# A minibinder against bacterial dihydrofolate reductase

The target was bacterial dihydrofolate reductase, the enzyme that reduces dihydrofolate to tetrahydrofolate. The site was a cleft with strands at its floor and helices and loops around its rim.

Target sequence: MSLSIIVARAENGVIGKDNRLIWHLSDDLKRFKSLTMGHAIIMGRKTFESLPKVLPGRVHYVLTGSRDYEAPEGVRLFHSVEELLSALPEDENFVIGGEHMYREMLPYADTLYITEIRKSYEGDAFFPEFDGKDWELVEKEAASGDIPHDFCTYKRIKK

Starting binder, 88 residues: GPKSKRELAKEIKEKIEKGEEMGEEEDEDFRAVQHFVRHHREFEELMEKIKELLEKIANADEEEIEELLKELMELLDDNAPMLVRSKQ

Predicted starting complex, target first:
Amino acid sequence: MSLSIIVARAENGVIGKDNRLIWHLSDDLKRFKSLTMGHAIIMGRKTFESLPKVLPGRVHYVLTGSRDYEAPEGVRLFHSVEELLSALPEDENFVIGGEHMYREMLPYADTLYITEIRKSYEGDAFFPEFDGKDWELVEKEAASGDIPHDFCTYKRIKK
Amino acid sequence: GPKSKRELAKEIKEKIEKGEEMGEEEDEDFRAVQHFVRHHREFEELMEKIKELLEKIANADEEEIEELLKELMELLDDNAPMLVRSKQ
């Protein structure tokens, strides 16, 4: 079992404002789909509720404090990080948000897929800080569009 | 009686144009469209793409509607990660 985080963040660490994304990057969304297809995706309840429908080809693992929460068939509900981690398949698993989930899951992550947006934005949600000594940048691909950005892959440094 | 897919497409397109609030349709595909619009309304280019497909559906033959709906659902899937990622 391996745990990956996938996120797009501004230069100042912002990932959203008012429970919304503040940019649209079509190549980033295509990359998200390409990386996650066929894999488990892990999210908080509000992130799940923001989806227009269950995403095809990806099993949804949803963390919620509510034991009365009802979800569509095939969506897996969990009430603690320990329960969720114990249920993950022997494959790569992707944390897709939000801020609380990123913070809770970062200690367990092996890989960070970070889209580094080359602009700062005002916002109220942030990706948690991580120590550059613990992570190696193993891939960086410059991308263009309305807003310059880089697709960066970081791997946790063992020892 | 239940609204046709052409009527649903026309109504949703008009609500996007007028800035009106989305309803809650029983049709699963159009409910997904309404949900998506509620969360992505400020992205004008994306709303234009959705309006274009809705207009095509509103004017389509019965045989074309299913293919156009598939195209619309693919647009939603391709852009679904624009979801709320702030606090959860």
């Amino acid at each position: 079992m391996s745990l990956s985080i996938i996120v797009a963040r501004a230069e100042n660490g912002v990932i959203g404002k008012d429970n919304r994304l503040i940019w649209h990057l079509s190549d980033d969304l295509k990359r998200f789909k390409s990386l996650t297809m066929g894999h488990a995706i892990i999210m908080g309840r509000k992130t799940f509720e923001s989806l227009p429908k269950v995403l095809p080809g990806r099993v949804h693992y949803v963390l919620t404090g509510s034991r009365d929460y009802e979800a569509p068939e095939g969506v897996r509900l969990f009430h603690s990080v320990e329960e969720l981690l114990s249920a993950l398949p022997e494959d790569e698993n992707f944390v897709i948000g939000g801020e609380h989930m990123y913070r809770e899951m970062l200690p367990y992550a092996d890989t960070l897929y970070i889209t580094e947006i080359r602009k700062s934005y005002e916002g109220d949600a942030f990706f948690p800080e991580f120590d550059g000594k613990d992570w190696e940048l193993v891939e960086k691909e410059a991308a263009s569009g309305d807003i310059p950005h880089d697709f960066c892959t970081y791997k946790r440094i063992k020892k | 009686g239940p609204k046709s897919k052409r009527e649903l497409a026309k109504e949703i397109k008009e609500k996007i144009e007028k800035g009106e609030e989305m309803g809650e349709e029983e049709d699963e595909d159009f409910r997904a469209v309404q949900h998506f619009v509620r969360h992505h309304r400020e992205f004008e280019e994306l709303m234009e793409k959705i309006k274009e497909l809705l207009e095509k559906i509103a004017n389509a033959d019965e045989e074309e509607i299913e293919e156009l709906l598939k195209e619309l659902m693919e647009l939603l899937d391709d852009n679904a990660p624009m979801l709320v990622r702030s606090k959860q």

All structures and binding outcomes here were computed, and none was measured. Each variant was compared with the parent, the best design so far, and only a predicted gain was carried forward. Changes always refer to binder residues.

## The fourth helix and C-terminal tail

Arg38Pro/Val84Gly/Arg85Gln gave a large predicted loss. Arg38 had made no lasting contact, while Val84 and Arg85 had only grazed the target. The variant could not be placed reliably. Proline within the second helix and glycine at the end of the fourth may have destabilized the binder itself.

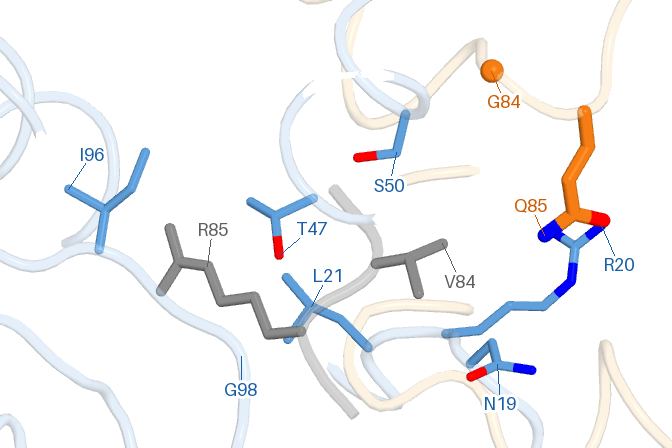
Arg85Gln and Val84Gly laid onto the parent's pose near target Leu21, Thr47 and Ser50, with old side chains gray, new ones orange and target residues blue. Each close-up shows one of several predicted models, with close polar atoms joined by dashes; only those that persist from model to model count as bonds in the text.

Glu42Tyr/Asp77Asn/Pro81Leu was predicted to be tolerated, and the parent stayed. Salt bridges from position 42 to target Arg20 and from 77 to target Lys33 and Arg58 disappeared. Leu81 lay against target Leu21, His24 and Leu29, and binder Asp29 paired with target Lys53, perhaps compensating.

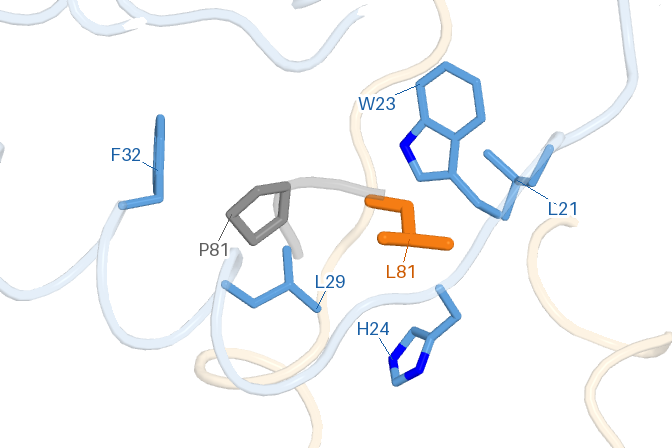
Pro81Leu beside target Leu21, His24, Leu29 and Phe32.

Arg38Tyr/Phe43Arg/Met82Leu/Val84Tyr was computed to be unfavorable, with no dependable binding geometry. Phe43 and Met82 had both rested against target Leu21 and His24. A charge at 43 may have suited that surface poorly, but the changes could not be separated.

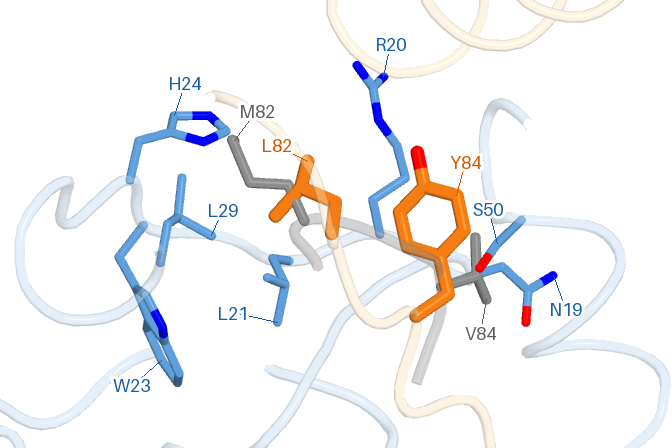
Val84Tyr and Met82Leu near target Leu21, His24, Leu29 and Ser50.

Arg85Ser/Ser86Tyr was predicted to be neutral. Ser85, like the arginine, only brushed the target, while position 86 traded a backbone hydrogen bond with target Glu99 for packing against target Lys46. The arginine had apparently contributed little.

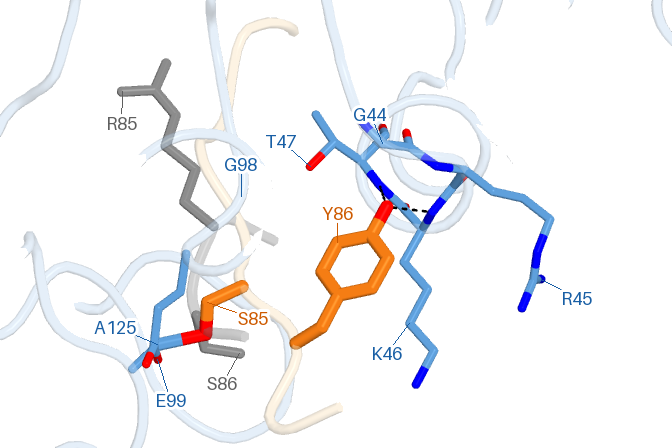
Ser86Tyr and Arg85Ser near target Lys46, Thr47 and Glu99, with the parent laid onto the new pose.

Arg85Tyr/Lys87Val brought a predicted gain and became the parent. The binder shifted, and Tyr85 settled among target Ile6, Val7, Ala8, Phe32 and Tyr102, hydrogen bonding to target Asp28. Val87 left target Asp124 for Lys46 and Thr47, with a backbone bond to Glu99. An aromatic ring plausibly suited the largely nonpolar floor better than arginine, though either change could have contributed.

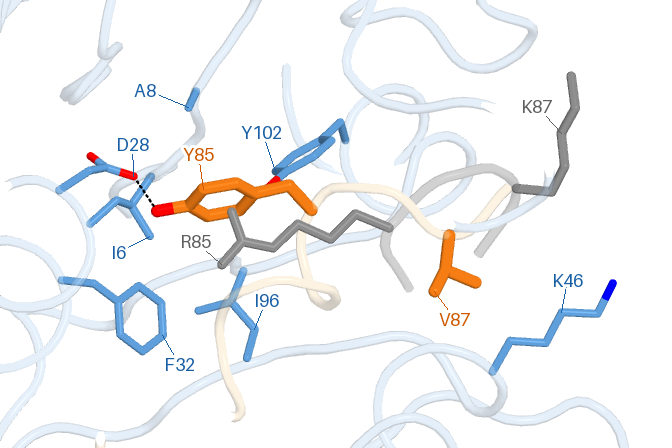
Arg85Tyr and Lys87Val with target Ile6, Ala8, Asp28, Phe32, Lys46 and Tyr102.

Pro81Leu/Met82Phe was predicted to be damaging. Leu81 kept proline's contact with target Phe32 and Phe82 added target Leu21, but Val84 lost target Leu51 and Ser86 lost its bond to the target Ile15 backbone. Since Leu81 had been tolerated in another setting, the rigid ring at 82 was the likelier cause, perhaps by displacing the tail.

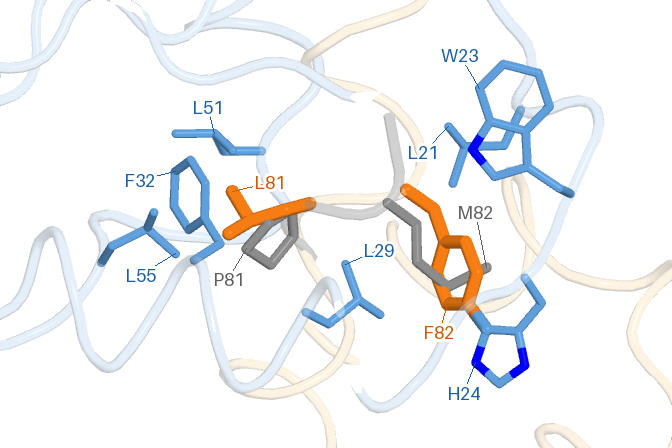
Met82Phe and Pro81Leu beside target Leu21, His24, Leu29 and Phe32.

Pro81Arg/Tyr85Phe produced a predicted loss. The binder moved, Arg81 reached toward target Val7, and Phe85 left the floor to skim target Asn19, Lys46 and Glu99. The missing hydroxyl could have mattered, as could competition from the long arginine for the cleft.

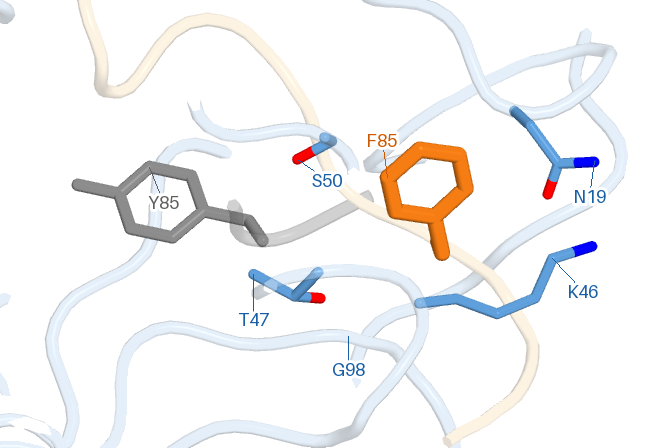
Tyr85Phe near target Asn19, Lys46 and Thr47, with the parent laid onto the new pose.

## The loops and rim of the cleft

Glu44Pro/Ser86Ala was predicted to be advantageous and was carried forward. Position 44, in the third helix, made no sustained contact with either side chain. Ala86 gave up serine's bond to target Ile15 and only lightly met target Ile15, Gly16 and Arg20. These contacts did not explain the gain.

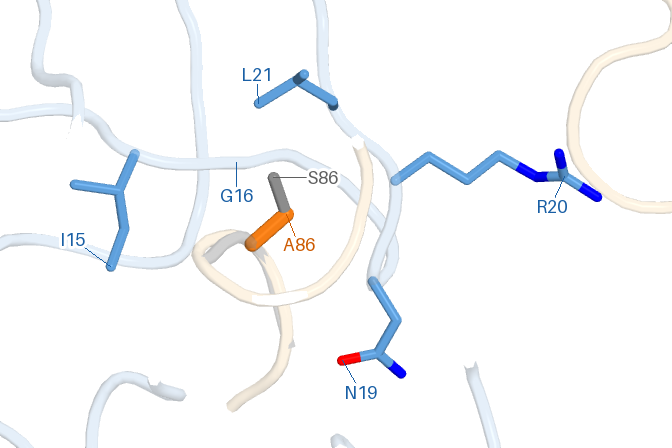
Ser86Ala beside target Ile15, Gly16, Arg20 and Leu21.

Glu24Asp/His39Lys/His40Met was computed to be favorable and became the parent. Positions 24 and 40 stayed out of contact, whereas Lys39, in the second helix, newly hydrogen bonded through its backbone to target Arg20. Met82 and Leu83 gained backbone bonds to target Leu21 and Ser50. The benefit may have come from better seating of the main chain.

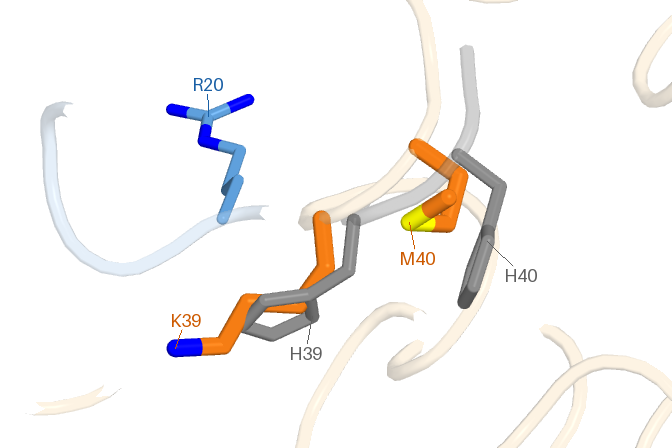
His39Lys and His40Met near target Arg20.

Glu42Lys/Asp77Tyr/Ala80Phe/Val87Glu was predicted to be strongly damaging. Salt bridges from 42 and 77 to target Arg20 and Lys53 vanished, and the binder shifted. Phe80 found target Leu51 and Pro52, but Glu87 lost valine's hold on target Lys46, Thr47 and Glu99. Lysine near Arg20 and glutamate near Glu99 may each have met charge repulsion.

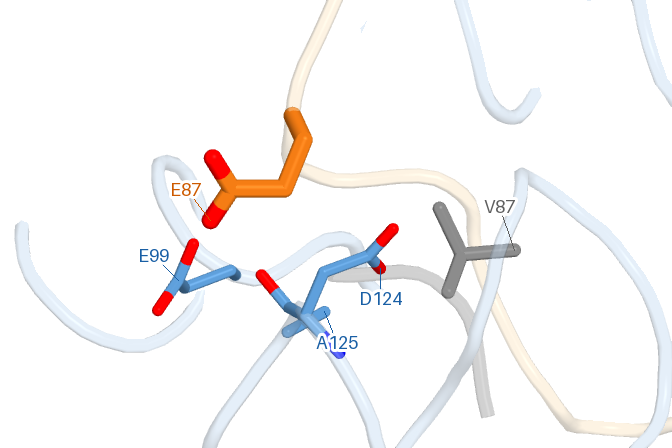
Val87Glu near target Glu99, Asp124 and Ala125, with the parent laid onto the new pose.

## The floor and walls of the cleft

Val84Asn/Tyr85Met/Gln88Glu led to a large predicted loss. Asn84 abandoned target Thr47, Leu51 and Ile96, Met85 withdrew from the floor, and Glu88 moved from target Asn19 and Asp124 to Lys46. Losing the nonpolar packing at 84 and 85 together was a plausible cause.

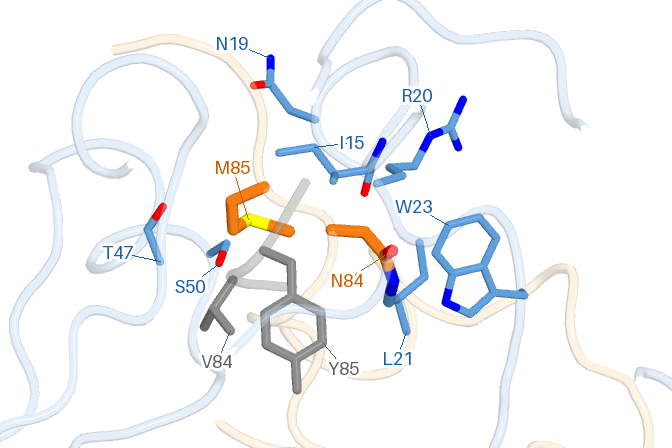
Tyr85Met and Val84Asn near target Ile15, Leu21, Thr47 and Ser50.

Lys39Ser/Leu83Ser was computed to be markedly unfavorable. Ser39 lost the backbone bond to target Arg20. Ser83 hydrogen bonded to target Ser50 but no longer covered target Pro52, suggesting that polar contacts there could not make up for what the two longer residues had supplied.

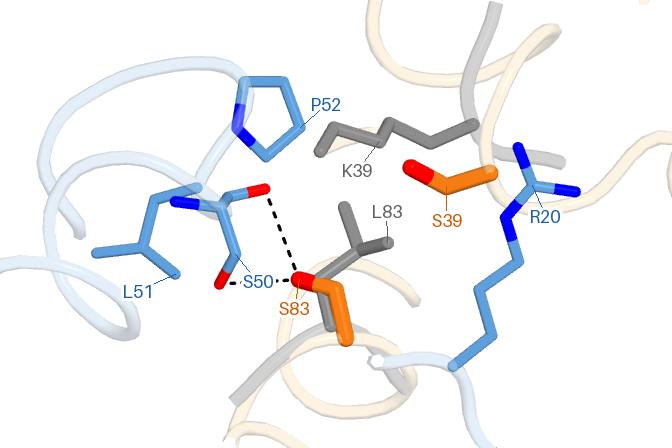
Leu83Ser and Lys39Ser with target Arg20, Ser50 and Pro52.

Asn79Asp/Pro81Lys/Ala86Val/Val87Ala also gave a large predicted loss. Lys81 formed a salt bridge with target Asp28, but Asp79 lost the hydrogen bond to target His24. Val86 leaned toward target Asn19 instead of Arg20, and Ala87 let go of target Thr47 and Glu99. The new ion pair, probably costly to bury, apparently did not offset these losses.

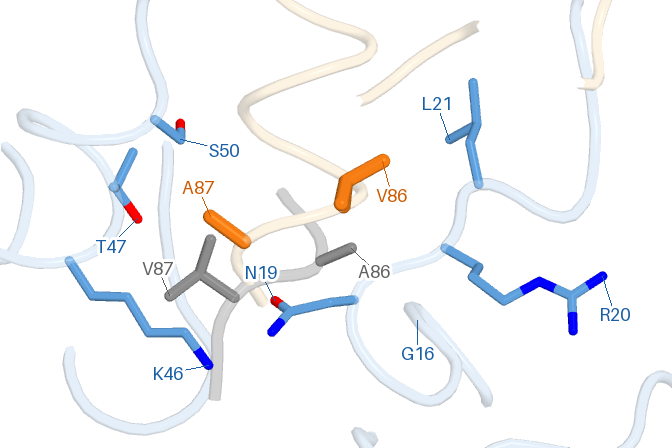
Val87Ala and Ala86Val near target Asn19, Leu21, Lys46 and Thr47.

For Glu42Pro/Met82Lys, the predicted loss was again large. Pro42 could not form the salt bridge to target Arg20. Lys82 kept methionine's neighbors and hydrogen bonded to target His24, but the backbone bond to target Leu21 and the Asn79 bond to His24 were lost. A charge between target Leu21 and Leu29 was probably a poor fit.

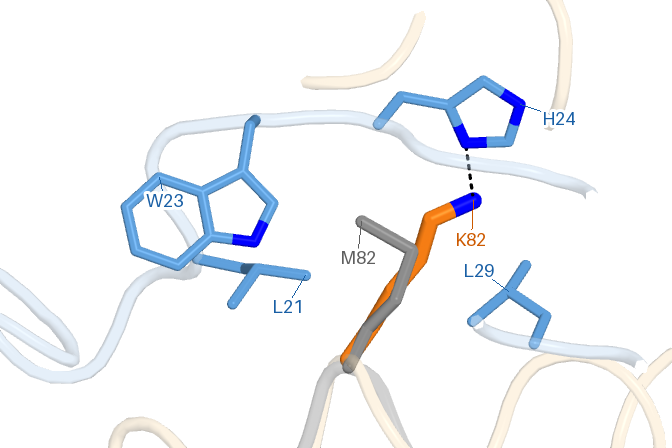
Met82Lys among target Leu21, Trp23, His24 and Leu29.

## The outer edge of the fourth helix

Arg38Phe/Met73Leu/Asp77His was predicted to be damaging. Phe38 lost arginine's faint contact with target Arg20, and Leu73 eased away from target Lys53. His77 exchanged the Lys53 salt bridge for contact with target Leu55, while binder Asp29 took over the pairing. These modest differences did not identify a cause.

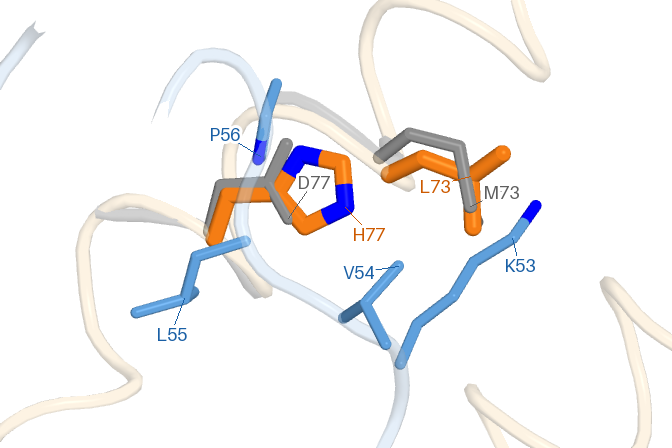
Asp77His and Met73Leu near target Lys53, Leu55 and Pro56.

Glu42Asp/Met73Leu/Asp77Ser/Asp78Phe gave a predicted gain and was kept. Asp42 preserved the salt bridge to target Arg20. Leu73 and Ser77 made only light contact, and binder Asp29 again paired with target Lys53. Phe78 replaced a salt bridge to target Lys33 with packing against target Leu29 and Lys30. Covering that leucine and the lysine's hydrocarbon stem may have helped, although no variant isolated it.

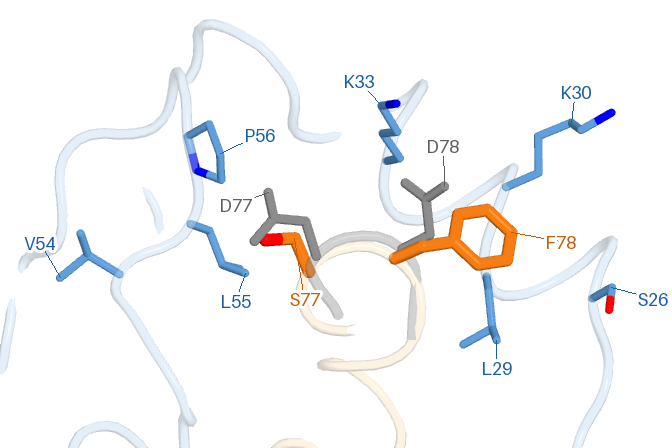
Asp77Ser and Asp78Phe with target Leu29, Lys30, Lys33 and Pro56.

## What the target wants

That last variant was the best overall, with a confidently modelled interface and a large predicted gain over the start.

Final binder: GPKSKRELAKEIKEKIEKGEEMGDEEDEDFRAVQHFVRKMRDFPELMEKIKELLEKIANADEEEIEELLKELLELLSFNAPMLVYAVQ

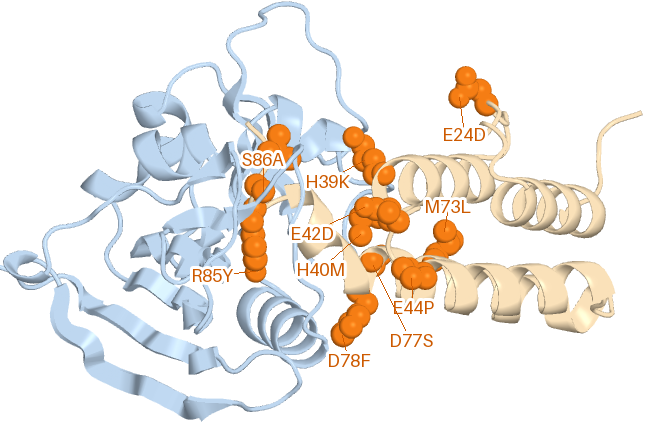
The final complex, with the target pale blue, the binder pale orange and side chains that differ from the start as orange spheres.

The predictions favored an interface carried by the binder's fourth helix and tail, although changes always came in groups and single assignments remain inferences. At its center were Tyr85 on the nonpolar floor, Val84 against target Leu51 and Ile96, a small Ala86, and Val87 against target Lys46 and Thr47. The walls suited nonpolar side chains: Phe78 and Pro81 by target Leu29, flexible Met82 by target Leu21, and Leu83 with binder Ala32 and Phe36 around target Pro52.

At the rim, the favored design had acids at binder 42 and 29 facing target Arg20 and Lys53, the Lys39 backbone bonded to Arg20, and Asn79 bonded to target His24. The acid at 77 was dispensable.

The predictions argued against combinations that put charge at 81, 82 or 87, small polar residues at 83 or 84, or phenylalanine at 82, and against replacing Tyr85 once it was seated. New salt bridges or hydrogen bonds did not rescue variants that gave up nonpolar packing within the cleft.